# Fitting a nanobody to an archaeal four helix bundle protein

A lysine sits in a loop between helices of the target, an archaeal four helix bundle protein, with a tyrosine, a histidine and a glutamate close by. The binder modelled against this site is a nanobody (VHH). Every structure and outcome here is computed, so the effects are plausible but untested by experiment.

Target sequence: MVVMSLVNIERGILNFGVYKELFPLVINTYKFLEENKSSINDNFIFQETISNLINILSFLSKGYNKYHSNEKSLLYSYSRDCVSTTQSNLLILSEINKDLSKDKILFFYNQFEEKIKYFNGLIKKIEENKK

Starting binder: QVQLVETGGGLVQAGGSLRLSCVASGGTSRIQSNGWFRQAPGKERDFVAGIIVDGGFTYYQDSVKGRFTISRDNAKNTVYLQMNSLKPEDTAVYYCKAEVREGSRSRRIDEVWGRGTLVTVSS

The predicted pose of the binder on its target:
Amino acid sequence: MVVMSLVNIERGILNFGVYKELFPLVINTYKFLEENKSSINDNFIFQETISNLINILSFLSKGYNKYHSNEKSLLYSYSRDCVSTTQSNLLILSEINKDLSKDKILFFYNQFEEKIKYFNGLIKKIEENKK
Amino acid sequence: QVQLVETGGGLVQAGGSLRLSCVASGGTSRIQSNGWFRQAPGKERDFVAGIIVDGGFTYYQDSVKGRFTISRDNAKNTVYLQMNSLKPEDTAVYYCKAEVREGSRSRRIDEVWGRGTLVTVSS
Repeated sequence: MVVMSLVNIERGILNFGVYKELFPLVINTYKFLEENKSSINDNFIFQETISNLINILSFLSKGYNKYHSNEKSLLYSYSRDCVSTTQSNLLILSEINKDLSKDKILFFYNQFEEKIKYFNGLIKKIEENKK
Repeated sequence: QVQLVETGGGLVQAGGSLRLSCVASGGTSRIQSNGWFRQAPGKERDFVAGIIVDGGFTYYQDSVKGRFTISRDNAKNTVYLQMNSLKPEDTAVYYCKAEVREGSRSRRIDEVWGRGTLVTVSS
């Protein structure tokens, strides 16, 4: 896990468990893609993947700062959608770029798959707290 | 202090359209997002639509998706709710909300609400 100490220091978003679970994964996936940019021929898919990676965290942050349950769950669902889109784009990048490490792609894909349960649990908890 | 004023409510027949406006004043550069909520008699205030100022991302409660459109004119500090295909179930007081960042060093987001505007949809 590549976690800077600052991620664990403050109140607010840095105390949000799902955000903390996703942060190192997003950062490490981003670093992998940037380190291998010269091996990626399709700039469109590369840029879309980077955008979706950033949006995973952005939508978690936006939802966390809302006070109203329906608003929170909707924004968290958008973050989960960005995880799924990232997974799809990683597979596409692997198929069209032979020099990209398939083992690394599969590692990140599976890590994102494991994180889906945190989103599902978060959204379920919000739905259970509806009155 | 950020202040919000809603206009555009009224009586309309089912299937009709209305456009609500929400004008913001006072410290508007601190507004991070806007939203519309509604409250029918005897019910809790419910989320309708939201917009994130930076980037303009919009999101909607399922019951209004495809019928309502939230938008923002940044130059006028005005948020709109275009309501189409109105149903009697849409009858409510509609409230505009702004989420405002308090101070440059605070991570707090405070909610500011308008007084509401009544929308009545007759069958």

Numbering runs sequentially along each chain, without an antibody scheme. At the start, that lysine, target K66, meets binder S33, Y59 and E99, while target E71 pairs with binder K97. Each round makes its changes to the binder of the best design so far.

## Round 1

Could you kindly tell me whether I52V/Y59Q improves the predicted affinity?

Prediction: No, affinity drops sharply, and the starting design stays. In CDR2, I52 rests against target K62, while Y59 hydrogen bonds to target K66 and E71 and lies against E71, L74, L75 and Y78. The variant has no reliable pose. Both changes remove nonpolar surface, a likely cost, though neither can be blamed alone.

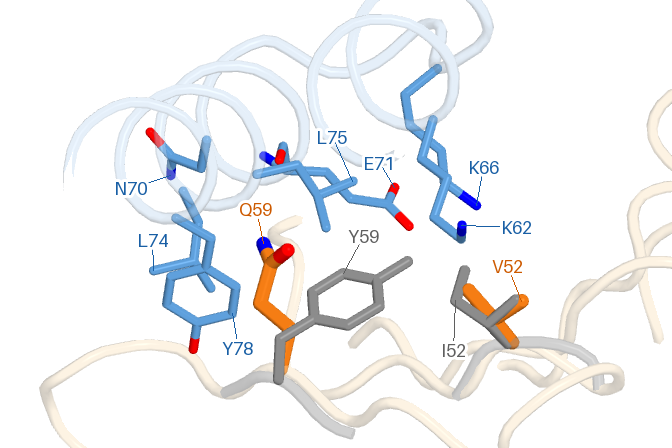
I52V/Y59Q on the earlier pose, with old side chains gray, new ones orange, and target residues including K62, K66, E71 and Y78 blue. In every panel, a dashed line is a polar contact in that particular model; the text counts only contacts that most of the models share.

## Round 2

Which word fits the E99D variant's modelled binding: stronger or weaker?

Prediction: Stronger, and the change is carried forward. The shorter acid in CDR3 keeps the salt bridge to target K66 but no longer packs against it, and it remains near the like charge of target E71. Binder F47 gains contact with target L74, binder E111 now lies near E71, and binder Y59 loses its hydrogen bond to K66. These mixed shifts don't clearly explain the gain.

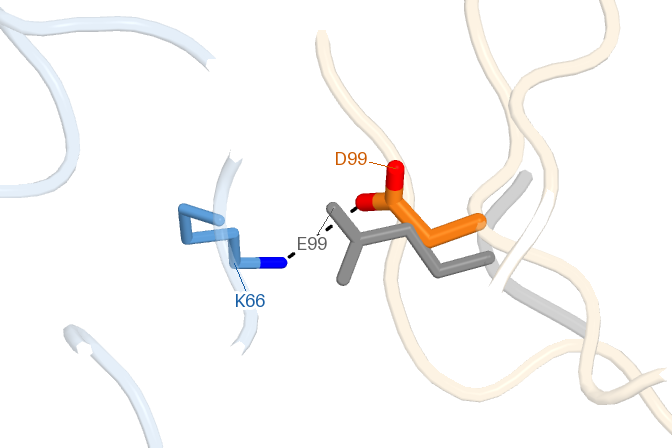
E99D beside target K66.

## Round 3

Does K97R affect how the binder is expected to bind?

Prediction: It seems to: binding weakens greatly, so K97 stays. This CDR3 lysine forms a salt bridge with target E71, and with arginine the binder cannot be placed with confidence. The charge is unchanged, so the bulkier tip may fit poorly among its present neighbours.

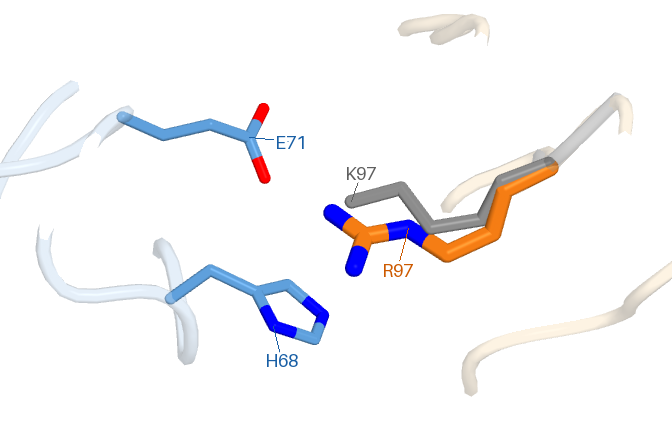
K97R on the earlier pose, near target H68 and E71.

## Round 4

Does F57L/R107N weaken or strengthen the computed association?

Prediction: It weakens it severely, and both changes are dropped. F57 in CDR2 nestles against target F59, L75 and Y78, whereas R107 in CDR3 has no lasting contact. No trustworthy pose emerges. Losing a ring from that aromatic patch is the likelier cause, but the pair leaves this open.

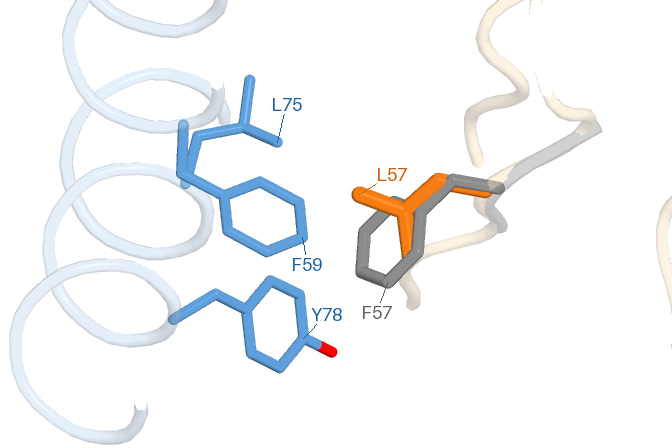
F57L on the earlier pose, with target F59, L75 and Y78.

## Round 5

Quick question: does Y59V/R107Y make for better predicted binding?

Prediction: No, it binds far worse and is set aside. Binder Y59 hydrogen bonds to target E71 and covers L74, L75 and Y78, while binder R107 has no steady partner. The variant's placement is uncertain. Valine is probably too short to cover that helix surface, although R107Y may contribute.

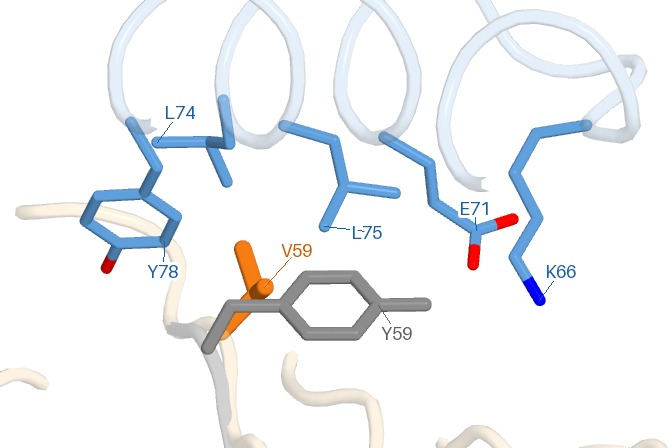
Y59V on the earlier pose, with target E71, L74, L75 and Y78.

## Round 6

Would you be good enough to say whether I52L/Y59P improves the modelled affinity?

Prediction: No, affinity falls steeply, and neither change is kept. These CDR2 positions normally touch target K62 and the stretch from E71 to Y78, and the variant finds no convincing pose. Proline removes the ring and hydroxyl and may distort the strand, while leucine branches differently from isoleucine. Either could matter.

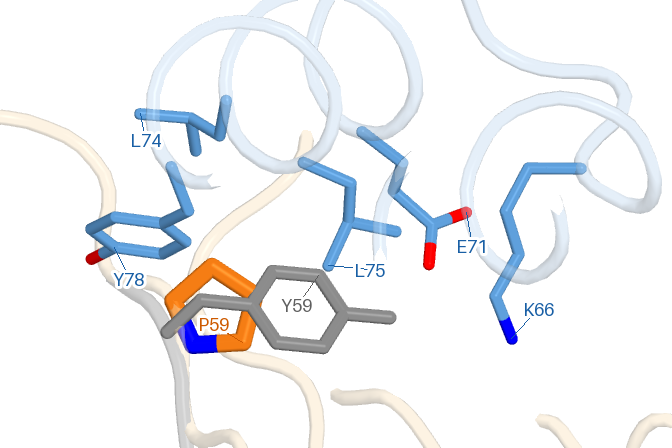
Y59P on the earlier pose, with target K66, E71, L75 and Y78.

## Round 7

Pick the word for the expected binding of N34M/D99E: stronger or weaker?

Prediction: Weaker, so the E99D design remains the best so far. Position 34 in CDR1 makes no steady contact as either residue. Glutamate at 99 keeps the salt bridge and again packs against target K66, binder Y59 regains its hydrogen bond to K66, and binder F37 meets target E71. Undoing round 2 may account for the loss, but methionine could also disturb the binder internally.

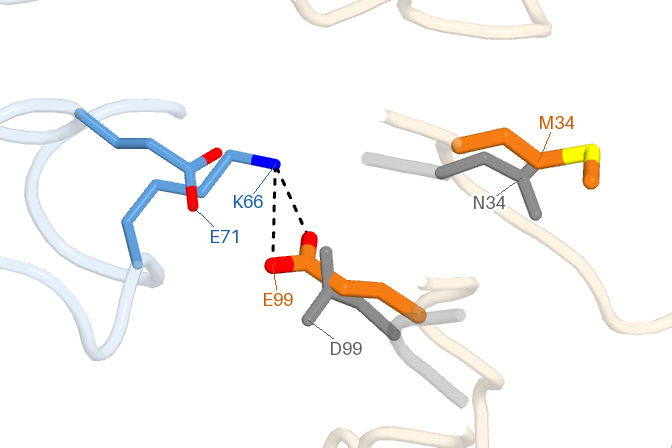
N34M/D99E with target K66 and E71.

## Round 8

Can you tell me whether T58S affects computed binding?

Prediction: It doesn't appear to, and T58 is retained. This CDR2 threonine only grazes target Y78, and serine makes no consistent contact. The lost methyl group seems to contribute little.

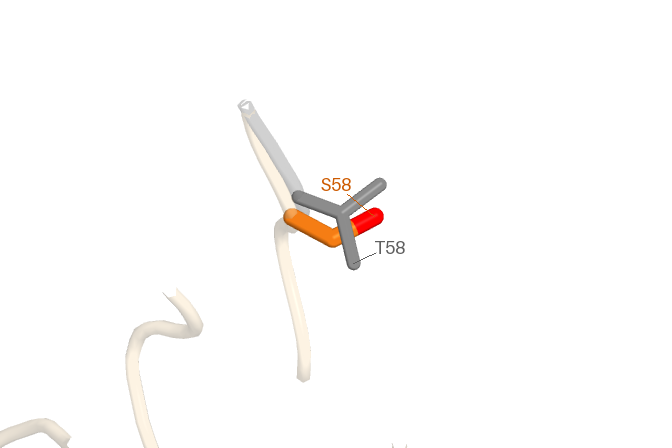
T58S, with no target residue close enough to draw.

## Round 9

Does D99S weaken or strengthen the predicted association?

Prediction: It weakens it greatly, so D99 stays. The aspartate forms a salt bridge with target K66, and the serine variant has no dependable pose. Serine is small and polar but neutral, which suggests that the negative charge is what counts here.

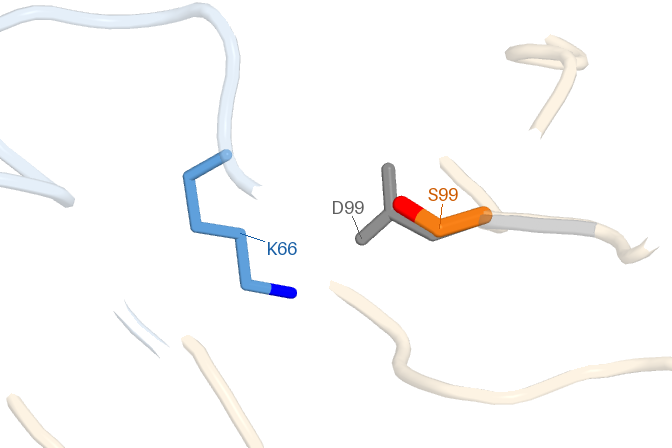
D99S on the earlier pose, beside target K66.

## Round 10

Briefly, is S33L/K97R expected to bind the target better?

Prediction: Yes, binding goes up, and both changes are carried forward. In CDR1, S33 gives up its hydrogen bond to target K66, and leucine makes no steady contact. R97 keeps the salt bridge to target E71, despite lying near the positive K66. Framework W113 now touches target H68, binder F47 loses contact with target N70, and binder D99 and E111 no longer crowd the negative E71.

K97R alone does badly on the same parent in round 3, so S33L alters how arginine is tolerated. Leucine may help seat it in a way that eases repulsion between the acids, though S33L is not tested alone.

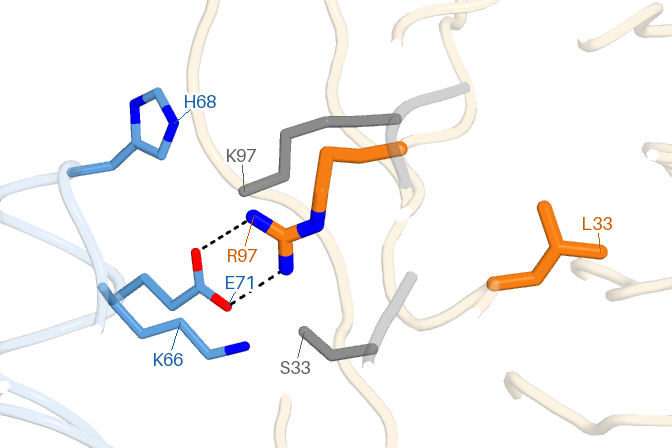
S33L/K97R with target K66, H68 and E71.

## Round 11

May I ask whether I52L improves the computed affinity?

Prediction: No, affinity drops a long way, and I52 stays. Isoleucine lies against target K62, whereas leucine leaves the pose unresolved. The two are equal in size and both nonpolar, so the position of the branch probably matters.

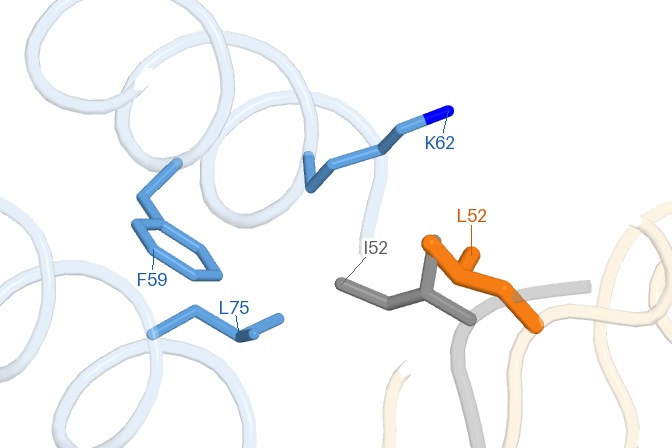
I52L on the earlier pose, with target F59, K62 and L75.

## Round 12

Stronger or weaker: which describes the modelled binding of R107H/I109L?

Prediction: Much weaker, and the pair is discarded. In CDR3, R107 has no regular partner, but I109 packs against target N65 and makes a backbone hydrogen bond to Y67. The variant cannot be placed reliably. Leucine might shift the backbone that makes this bond, though an effect of histidine cannot be excluded.

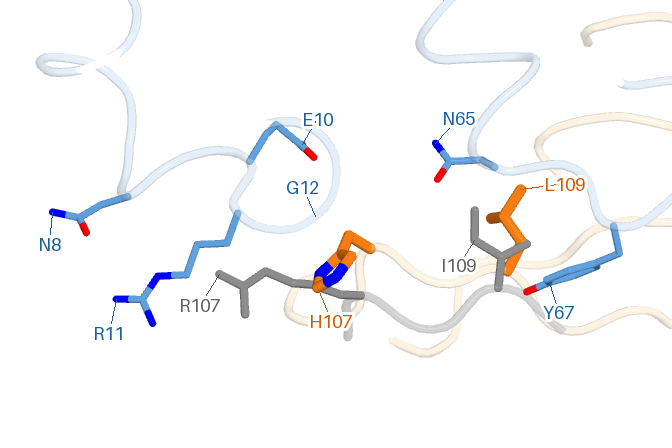
R107H/I109L on the earlier pose, with target residues including R11, N65 and Y67.

## Round 13

Does N34Q/F57W have any effect on predicted binding?

Prediction: It seems to: binding weakens drastically, and neither change is kept. Binder N34 only brushes target K66, while F57 sits against target F59 and Y78. No credible pose remains. Tryptophan may be too large for that patch, or the longer glutamine may unsettle CDR1.

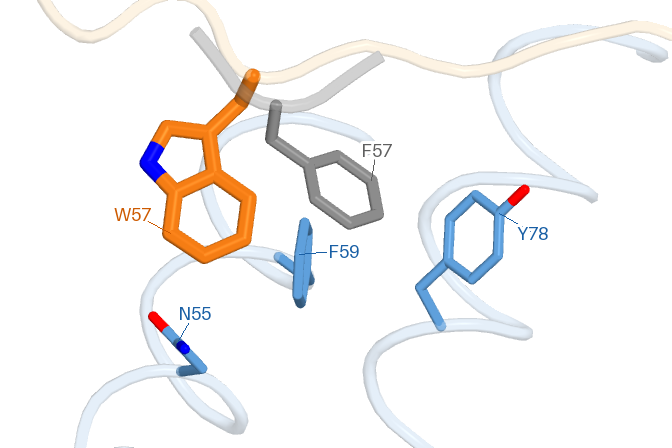
F57W on the earlier pose, with target N55, F59 and Y78.

## Round 14

Is the modelled association weakened or strengthened by F57L/Y59F?

Prediction: It is greatly weakened, so F57 and Y59 stay. The changes remove the ring facing target F59 and Y78 and the hydroxyl suited to bonding with target E71. With no clear pose, the two losses cannot be separated, although F57L also features in the poor result of round 4.

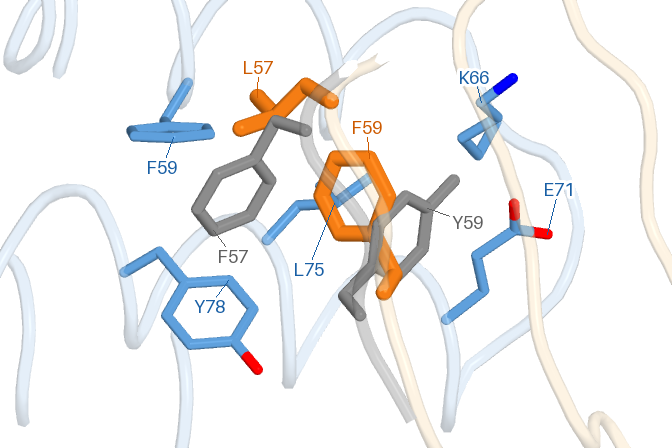
F57L/Y59F on the earlier pose, with target F59, E71, L75 and Y78.

## Round 15

Quick one: does F57N give better computed binding?

Prediction: No, it binds far worse, and F57 is retained. The binder adopts a different pose, in which asparagine hydrogen bonds to target D81 in place of the ring's packing against target F59 and Y78. This single change suggests that a small polar group cannot replace the aromatic contact.

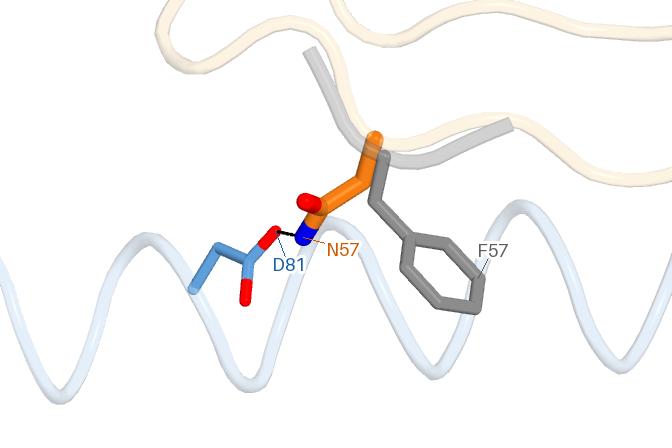
F57N near target D81, with the old binder laid onto the new pose.

## Round 16

Would you please tell me whether D99R improves the expected affinity?

Prediction: No, affinity plunges, and the change is dropped. Aspartate pairs with target K66, while the arginine variant has no settled pose. A long positive side chain would probably repel the lysine, in keeping with the need for an acid inferred in round 9.

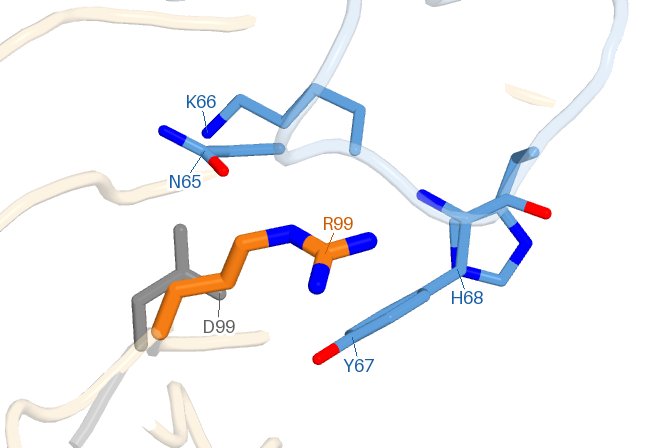
D99R on the earlier pose, with target N65, K66, Y67 and H68.

## Round 17

Which word suits the predicted binding of Y59R/I109G: stronger or weaker?

Prediction: Neither; it is about equal, and the best design so far stands. The pose, however, is different. Where Y59 meets target E71, L75 and Y78, R59 hydrogen bonds to target N70, packs against N70, S73 and L74, and forms a salt bridge with E127 near the like charge of K130. Binder G109 loses the contacts with target N65 and Y67. The new interactions may offset the lost ones, which says little about arginine in the original pose.

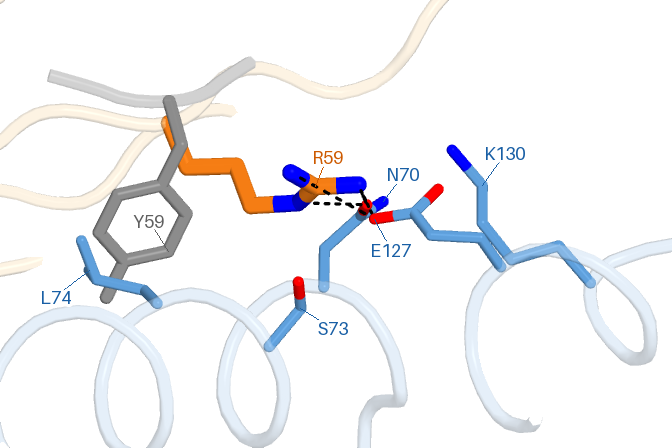
Y59R with target N70, S73, L74, E127 and K130, the old binder laid onto the new pose.

## Round 18

Does D99E/V100A weaken or strengthen the expected association?

Prediction: It strengthens it, and both CDR3 changes are kept. Either acid at 99 forms the salt bridge with target K66, and neither residue at 100 makes steady contact, so these contacts don't explain the gain. Glutamate fares worse than aspartate in rounds 2 and 7. Perhaps the smaller alanine, or L33 and R97, now accommodate its length.

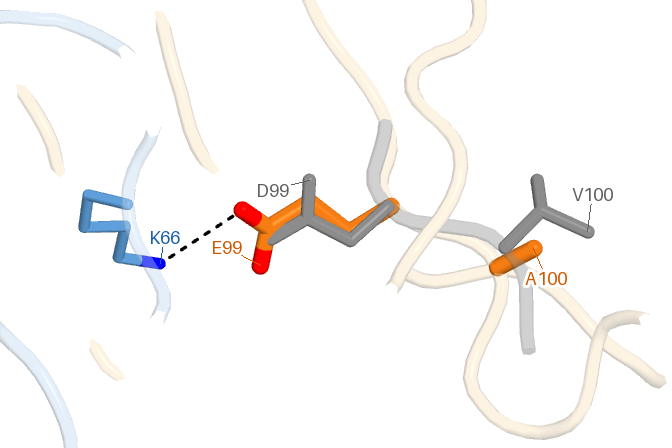
D99E/V100A beside target K66.

## Which design comes out best?

The round 18 design does, with predicted binding far better than at the start and moderate confidence in its modelled interface. Its net changes are S33L/K97R/V100A, since position 99 returns to glutamate.

Final binder: QVQLVETGGGLVQAGGSLRLSCVASGGTSRIQLNGWFRQAPGKERDFVAGIIVDGGFTYYQDSVKGRFTISRDNAKNTVYLQMNSLKPEDTAVYYCRAEAREGSRSRRIDEVWGRGTLVTVSS

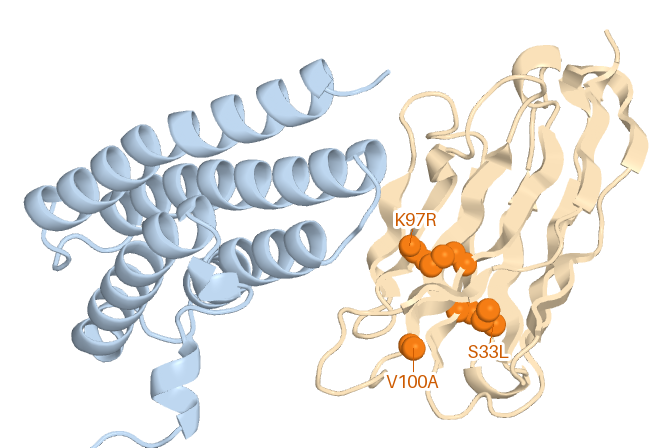
The final complex, with the target pale blue, the binder pale orange and the side chains of S33L/K97R/V100A as orange spheres.

## What does this target want from a binder?

The predictions favor complementary charges in CDR3: an acid at 99 for target K66 and a base at 97 for target E71. The preferred side chains depend on their surroundings. Arginine at 97 helps only alongside L33, and glutamate at 99 comes out ahead only in the design that also has L33, R97 and A100.

Against the helices, they favor isoleucine at binder position 52 for target F59 and K62, phenylalanine at 57 for target F59 and Y78, and tyrosine at 59 to bond with target E71 while covering L74, L75 and Y78. Around the loop, binder F37, E111 and W113 meet target H68, and binder R108, I109 and E111 meet target Y67. Framework D46 and F47 add contacts with target N70 and E71, respectively.

The predictions argue against losing the acid at 99, swapping I52 for leucine or putting a small polar residue at 57. Other replacements at 57, 59 and 109 also look risky, though they appear only in paired changes. Even similar side chains fare poorly at these packed positions, while the predicted gains all come from changes that involve 97 or 99 and preserve both salt bridges.